Q: The target is very short patch repair endonuclease, and the binder is a nanobody.

Target sequence: MADIFSKRRRSEIMSNIKGKLTGLEQIGWEILKEAGFTFRKHPKGIFGKPDAANKSKKIAVFFDSEFWHGYKWKIRKGNIKSNQVFWVAKIERNIARDKAVNVRLRSEGWTVIRLWEHQLAARKKIKTIKALKGKWKQIL

Starting nanobody, numbered sequentially rather than by an antibody scheme: QLQLVESGGGLVQAGGSMRLSCAASGSVTLSVVGWHRQAPGKQRELVAAIFKSSTSYQDSVKGRFTISRDNTKNTVYLQMNSLKVEDTAVYYCARSGPASLGRFYWGQGTQVTVSS

A model of the two together, with the target as the first chain:
Amino acid sequence: MADIFSKRRRSEIMSNIKGKLTGLEQIGWEILKEAGFTFRKHPKGIFGKPDAANKSKKIAVFFDSEFWHGYKWKIRKGNIKSNQVFWVAKIERNIARDKAVNVRLRSEGWTVIRLWEHQLAARKKIKTIKALKGKWKQIL
Amino acid sequence: QLQLVESGGGLVQAGGSMRLSCAASGSVTLSVVGWHRQAPGKQRELVAAIFKSSTSYQDSVKGRFTISRDNTKNTVYLQMNSLKVEDTAVYYCARSGPASLGRFYWGQGTQVTVSS
Repeated sequence: MADIFSKRRRSEIMSNIKGKLTGLEQIGWEILKEAGFTFRKHPKGIFGKPDAANKSKKIAVFFDSEFWHGYKWKIRKGNIKSNQVFWVAKIERNIARDKAVNVRLRSEGWTVIRLWEHQLAARKKIKTIKALKGKWKQIL
Repeated sequence: QLQLVESGGGLVQAGGSMRLSCAASGSVTLSVVGWHRQAPGKQRELVAAIFKSSTSYQDSVKGRFTISRDNTKNTVYLQMNSLKVEDTAVYYCARSGPASLGRFYWGQGTQVTVSS
């Protein structure tokens, strides 16, 4: 098996994988646009480095990985089967950091929106857009 | 389905450097991607992980190894500097699965051998 991945062949495989990346982040931006949000992608100078923001309206949006950010952590903590000590400590630190970011941004007048990975999935897209449209109207 | 292909392994002298690549056939933008390693006779251990711009490292590689991501190439790298004989292992790239699975998807692995 190692022989089929020579240095030259590995380089060819890497170059053939480039092309347009379509990820949950790109889907998230499309959901925000369809919900009527005006925003910049990866804006600079905002605490917590939100994925999208509108500085004039002080709206910050984060797209959260359910694993990295601990979605339903109390239930899911026990599902980690490999490197449990490391991952439990890391995810708990991430949860604490997310709370601190939310507190600080809100204290500075920001509306903070966090969208979970599953809310960006195709089967949830319409529901997520509808909820965001209501929230956007309240802010405008 | 997402496929992960590791490359860049081989033989290197102690004190040397090597960069591993993990090329993905699908999007890894909102995935946790990690490098793991398994030395002969030992359990597989996490080396480094990345999500967006956030990284984490095992203590034994901090300051020597750097994980990075190139979203335009859908590729995650592990830069390994100041290599030691004890870094000899098969290195695996892994990606977090969907939330309901709670598992990583694994590549096939690439051998790194550090000679004295």

A: All structures and binding outcomes here are computed, and none has been measured.

Q: Y57N replaces a CDR2 tyrosine that only grazes target F86. Is predicted binding diminished in this variant?

A: No, it is predicted to be enhanced, and this becomes the parent sequence. N57 also just grazes F86, but the pose shifts. Binder L46 gains a backbone hydrogen bond to target W87 and stops packing against F86, while binder S56 settles against target W87 and binder Q58 against target F86. The benefit probably comes from this repositioning.

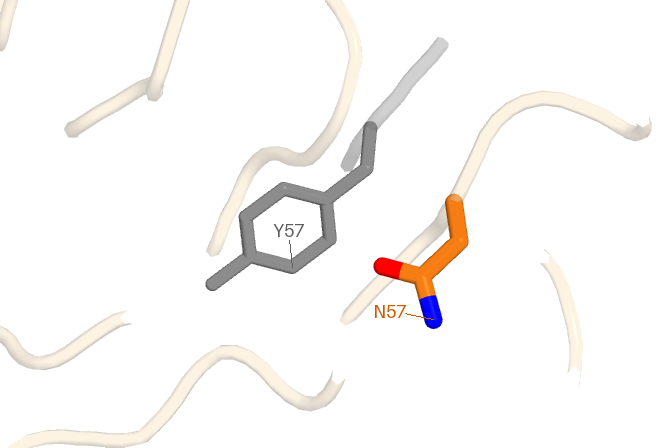
Y57N, with the old side chain gray and the new one orange; target residues, blue in close-ups, are too distant to appear here. The close-ups each come from a single predicted structure, whose polar contacts are dashed; only those that persist from model to model count as bonds in the text.

Q: F51K changes a CDR2 ring that lies against target D64, S65, W68 and H69. Is this variant expected to bind less well than the parent sequence?

A: Yes, it is predicted to bind far less well, and no reliable pose emerges. A flexible, charged lysine is probably a poor substitute for a flat ring beside the target's tryptophan and histidine.

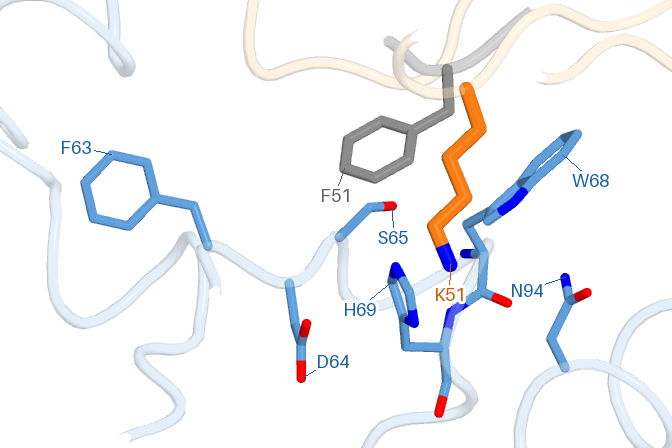
F51K laid onto the parent pose, near target D64, S65, W68 and H69.

Q: I50L in CDR2 comes with S96G in CDR3. I50 brushes target W68, and S96 brushes target F67 and E117. Is this a gain or a loss?

A: A predicted loss, with the binder's placement uncertain. Such light contacts explain little. Altered branching at 50 or a more flexible backbone at 96 might unsettle the loops, but the edits cannot be separated.

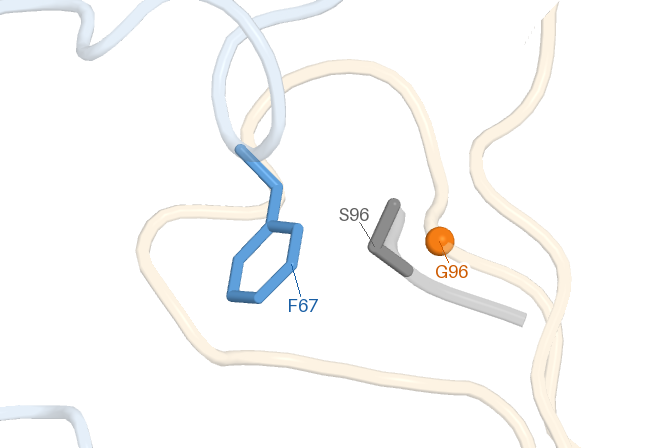
S96G laid onto the parent pose, beside target F67.

Q: Binder S54 rests against target W68, and S100 in CDR3 hydrogen-bonds to target R123. What do S54W and S100I together do to binding?

A: They greatly weaken predicted binding and leave no dependable pose. Tryptophan may crowd target W68, and an isoleucine side chain cannot hydrogen-bond. Either edit could be responsible.

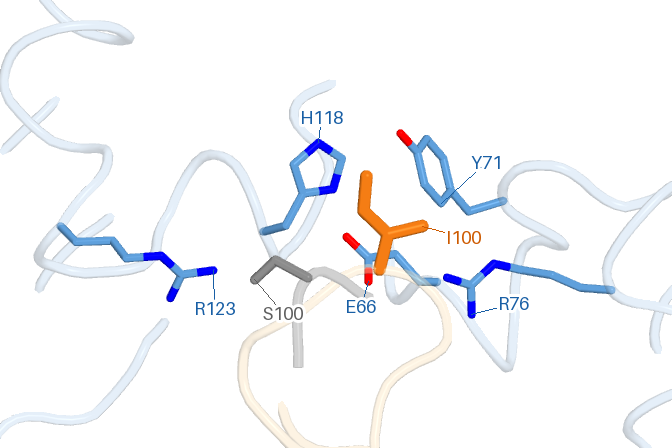
S100I laid onto the parent pose, near target E66, Y71, R76 and R123.

Q: G26 in CDR1 makes only glancing contact with target L21. True or false: G26D strengthens predicted binding.

A: False; predicted binding is essentially unchanged, and the edit is not kept. The aspartate merely skims target T22, which suggests a peripheral position where a charge is tolerated but finds no partner.

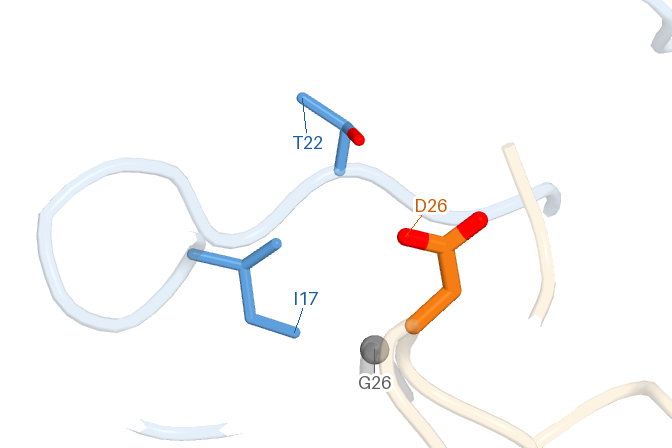
G26D near target I17 and T22, with the parent laid onto the variant's pose.

Q: K52V removes a CDR2 lysine that lies against target D51, forms a salt bridge with it and hydrogen-bonds to the backbone of target F63. What is the predicted consequence?

A: Decline. It is a steep one, with no trustworthy pose. Valine is short and nonpolar, so it presumably forfeits both the charge pairing and the hydrogen bond.

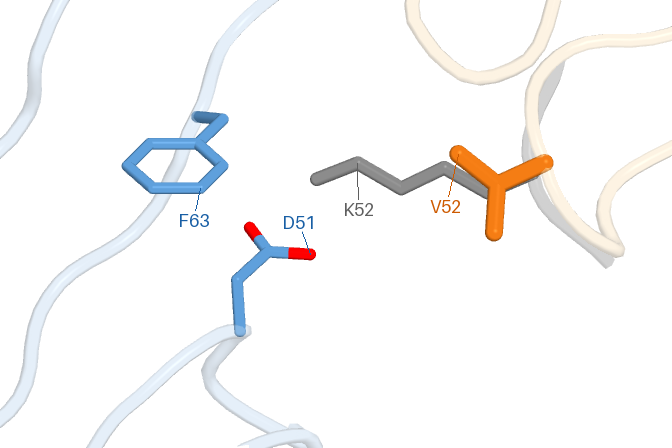
K52V laid onto the parent pose, with target D51 and F63.

Q: K52Y replaces the same lysine, the partner of target D51 and F63. Is modelled binding diminished?

A: Yes, it is predicted to be greatly diminished, and the binding geometry is unresolved. Tyrosine is long and can donate a hydrogen bond, yet it does not stand in for lysine. Together with K52V, this suggests that the positive charge matters, perhaps along with a slender shape.

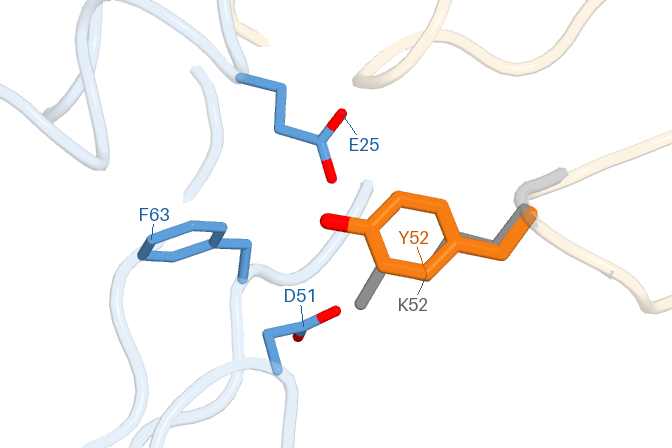
K52Y laid onto the parent pose, with target E25, D51 and F63.

Q: N57Y restores the starting tyrosine where asparagine grazes target F86, and S100K replaces the serine bonded to target R123. Is this variant expected to bind less well?

A: Yes, predicted binding is weaker, without a settled pose. The reversion undoes an edit that helps on its own, so it probably contributes. Lysine might also be repelled by target R123 and R76, though its share is unknown.

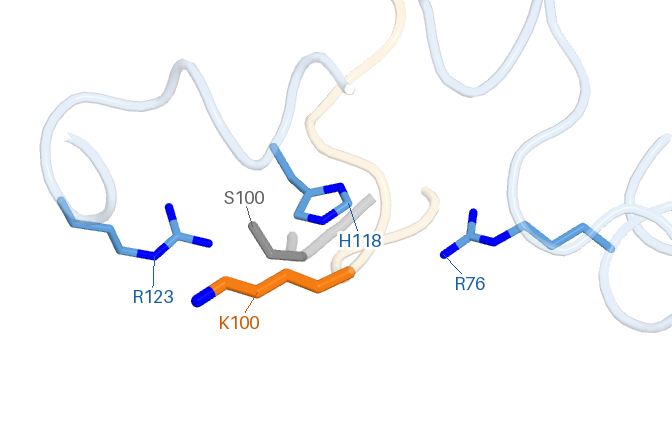
S100K laid onto the parent pose, near target R76, H118 and R123.

Q: S56Q is paired with A99K. Binder S56 sits against target W87 and K90. A99 in CDR3 touches target E66, and its backbone hydrogen-bonds to target E66 and R76. Gain or loss?

A: A large predicted loss, and the new contacts cannot be read reliably. Glutamine may be too long for the space by target W87, or lysine may sit badly near target R76. Neither can be singled out.

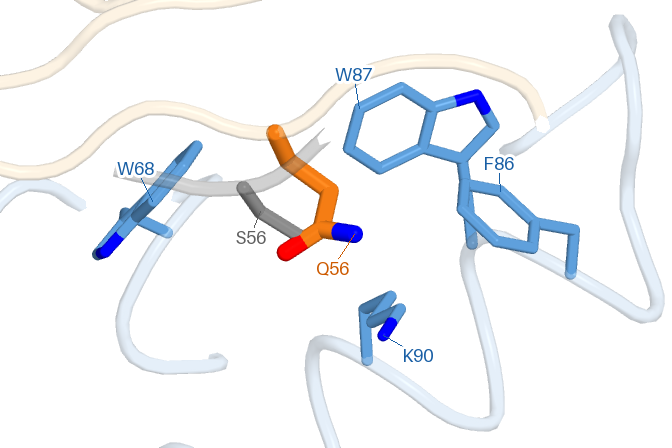
S56Q with target W68, F86, W87 and K90.

Q: V32 in CDR1 nestles against target F67 and W68. What does V32I do to binding?

A: It weakens predicted binding, leaving the pose in doubt. Isoleucine keeps the hydrophobic, branched character and adds just one carbon, so the fit against these rings may already be tight.

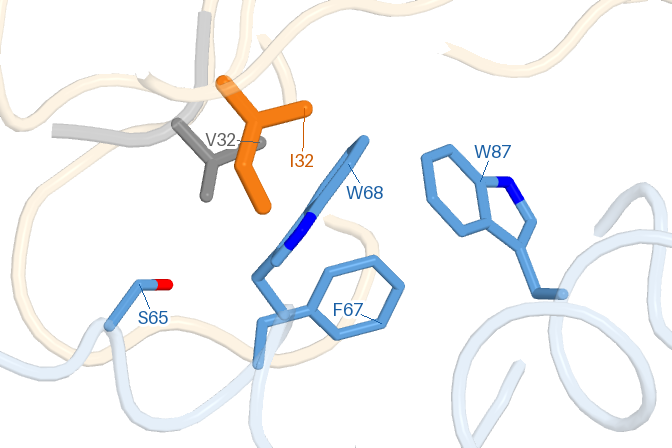
V32I with target S65, F67, W68 and W87.

Q: V32N changes that same valine against target F67 and W68, while G97P changes a CDR3 glycine in faint contact with target E66 and E117. True or false: the pair strengthens predicted binding.

A: False; modelled binding gets weaker, and no clear pose forms. A polar amide may suit the aromatic patch poorly, or proline may forbid a backbone shape that glycine allows. The variant does not distinguish these.

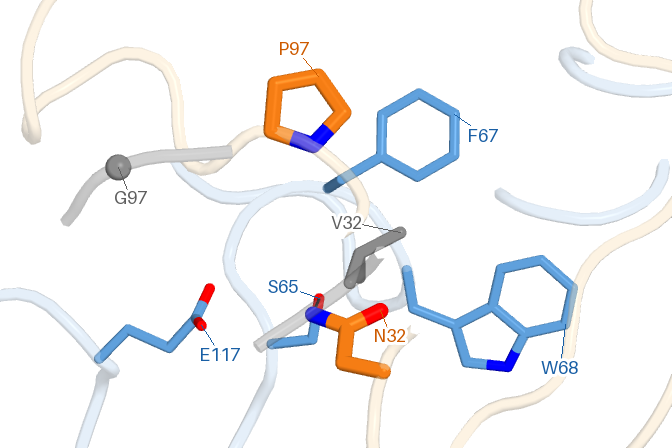
V32N and G97P with target S65, F67, W68 and E117.

Q: S56F replaces the CDR2 serine lying against target W87 and K90. What is the predicted consequence?

A: Decline. The drop is large, and the binder has no convincing placement. A ring might seem a good match for the target's nearby aromatics, but there is probably room only for something small.

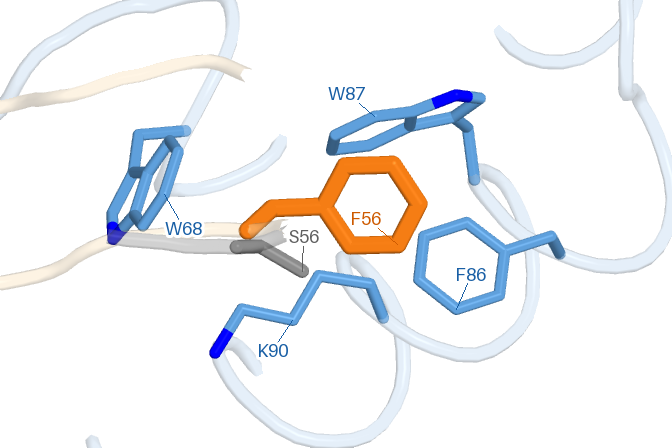
S56F laid onto the parent pose, among target W68, F86, W87 and K90.

Q: F104V alters a CDR3 residue that meets target F67 in the starting design but has no consistent target contact in the parent sequence. Is predicted binding diminished?

A: Yes, it is computed to be diminished, with an uncertain pose. The parent's contacts do not explain this, although the ring might support the shape of CDR3.

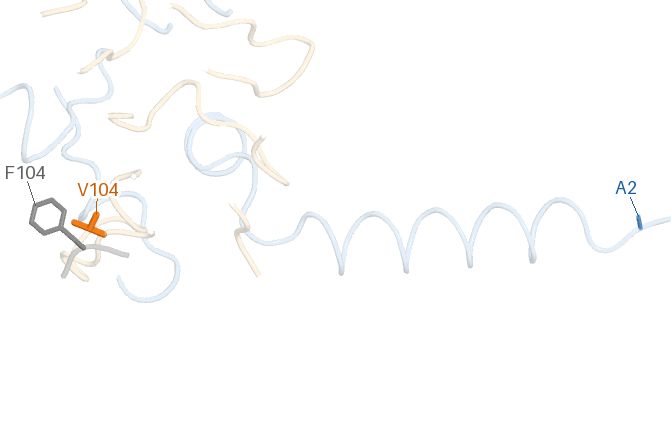
F104V with target A2.

Q: S54M and S56F replace the binder serines that rest against target W68 and against target W87 and K90, respectively. Is binding expected to suffer?

A: Yes, predicted binding is far poorer, and no pose is well defined. S56F alone causes a large decline, so it could account for this one. Methionine at 54 does not rescue it, but its own effect is unknown.

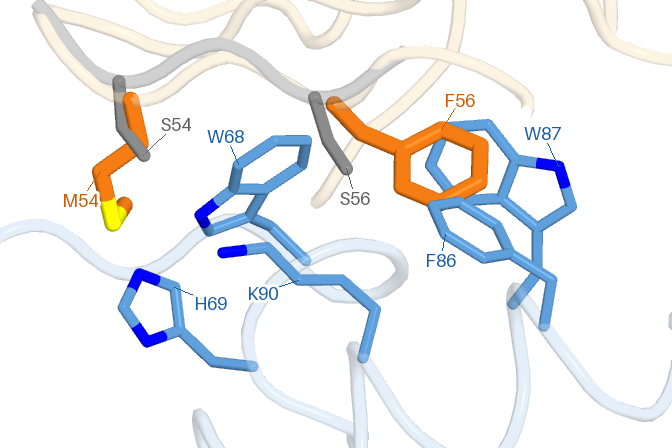
S54M and S56F laid onto the parent pose, near target W68, F86, W87 and K90.

Q: F51Y comes with S54D. Binder F51 lies against target D64, S65, W68 and H69, and binder S54 against W68. Is this a gain or a loss?

A: A large predicted gain, and both edits enter the parent sequence. Y51 still packs against target S65, W68 and H69, and adds hydrogen bonds to H69 and the backbones of target F63 and S65. D54 stays against W68 and forms a salt bridge with target K90.

The pose shifts too. Binder L46 gains packing with target N83 and F86 but loses its backbone bond to W87, binder S56 moves from W87 to F86, and binder T29 loses a hydrogen bond to target E25. Both edits plausibly help by adding polar partners while preserving packing, though neither can be credited alone.

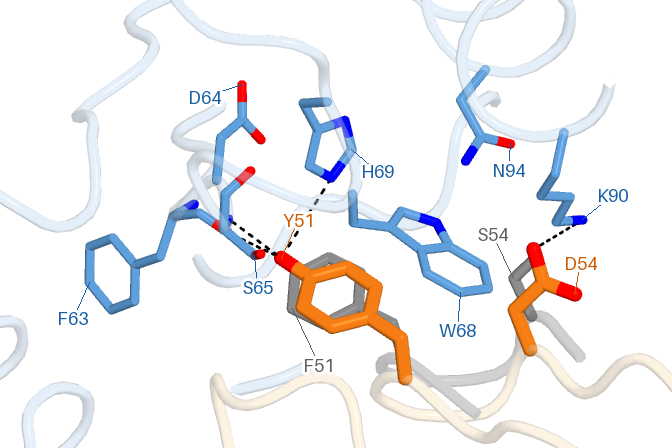
F51Y and S54D with target F63, S65, W68, H69 and K90.

Q: Binder A99 now lies against target E66 and hydrogen-bonds to it through its backbone. What does A99P do to binding?

A: It greatly strengthens predicted binding and joins the parent sequence. P99 gives up the E66 contacts and only brushes target E117. Its neighbour S100, however, gains hydrogen bonds to the backbone of target F67 and, through both backbone and side chain, to E117. Proline restricts the backbone, so it probably holds CDR3 in a shape that presents S100 well.

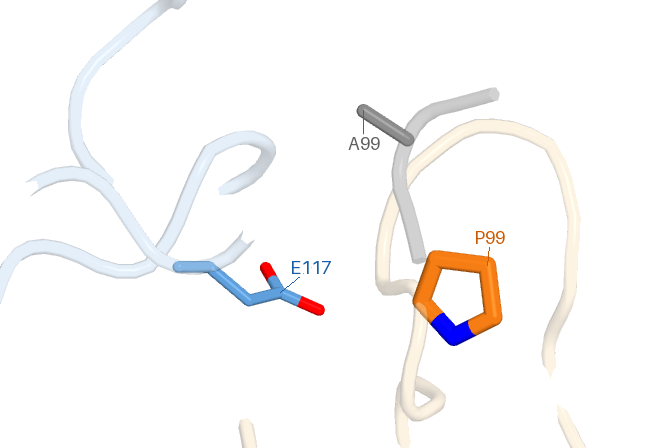
A99P beside target E117, with the parent laid onto the variant's pose.

Q: Y51R replaces the binder tyrosine that packs against target S65, W68 and H69 and bonds to H69 and the F63 and S65 backbones. True or false: it strengthens modelled binding.

A: False; predicted binding gets much weaker. Arginine keeps the bonds to target F63 and H69 and lies against D64, S65 and W68, but lacks the S65 bond and the H69 packing. In the shifted pose, binder L46 meets target F67, and binder A49 and D54 gain interactions with target W68. Binder T29, V32 and L46 lose packing with target E25, W87 and N83, respectively. As with F51K, the likely lesson is that a flexible cation cannot replace the ring.

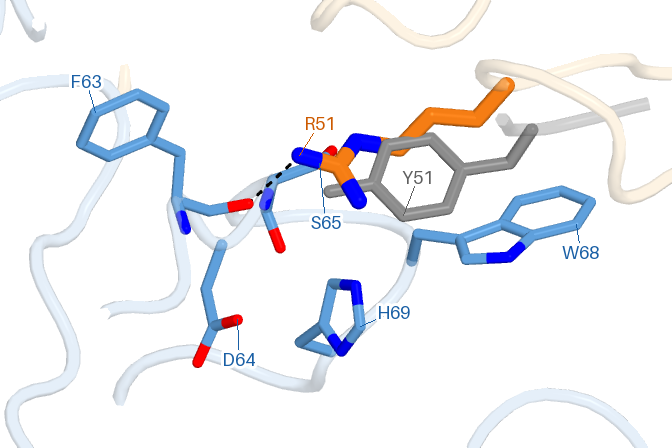
Y51R with target F63, D64, S65, W68 and H69.

Q: Which design ranks best overall?

A: The one carrying F51Y, S54D, Y57N and A99P. It is predicted to bind far better than the start, and its interface is modelled with confidence.

Its sequence: QLQLVESGGGLVQAGGSMRLSCAASGSVTLSVVGWHRQAPGKQRELVAAIYKSDTSNQDSVKGRFTISRDNTKNTVYLQMNSLKVEDTAVYYCARSGPPSLGRFYWGQGTQVTVSS

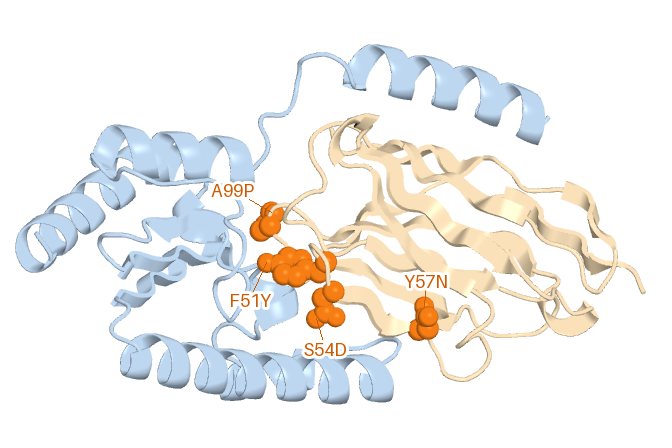
The final complex, with the target pale blue, the binder pale orange and the side chains that differ from the start as orange spheres.

Q: What does this target want from a binder?

A: The predictions favor close packing over the target's aromatic F67, W68, F86 and W87, with matched polar contacts around them. CDR2 carries much of this. It does best with an aromatic ring at 51, tyrosine in the best design, and with lysine at 52 to pair with target D51. Aspartate at 54, favored together with Y51, reaches target K90 and R97 in the final model. Position 56 suits a small serine, and asparagine at 57 seems to help indirectly.

Elsewhere in the binder, compact V32 and hydrophobic L46 and A49 cover the aromatic patch, while L30 meets target L24, E25 and F63. In CDR3, the predictions favor proline at 99 beside a hydrogen-bonding S100, with L101 and F104 against target F67.

They disfavor a positive charge at binder position 51, loss of the lysine at 52, a bulky ring at 56, extra size at 32 and trimming F104 to valine.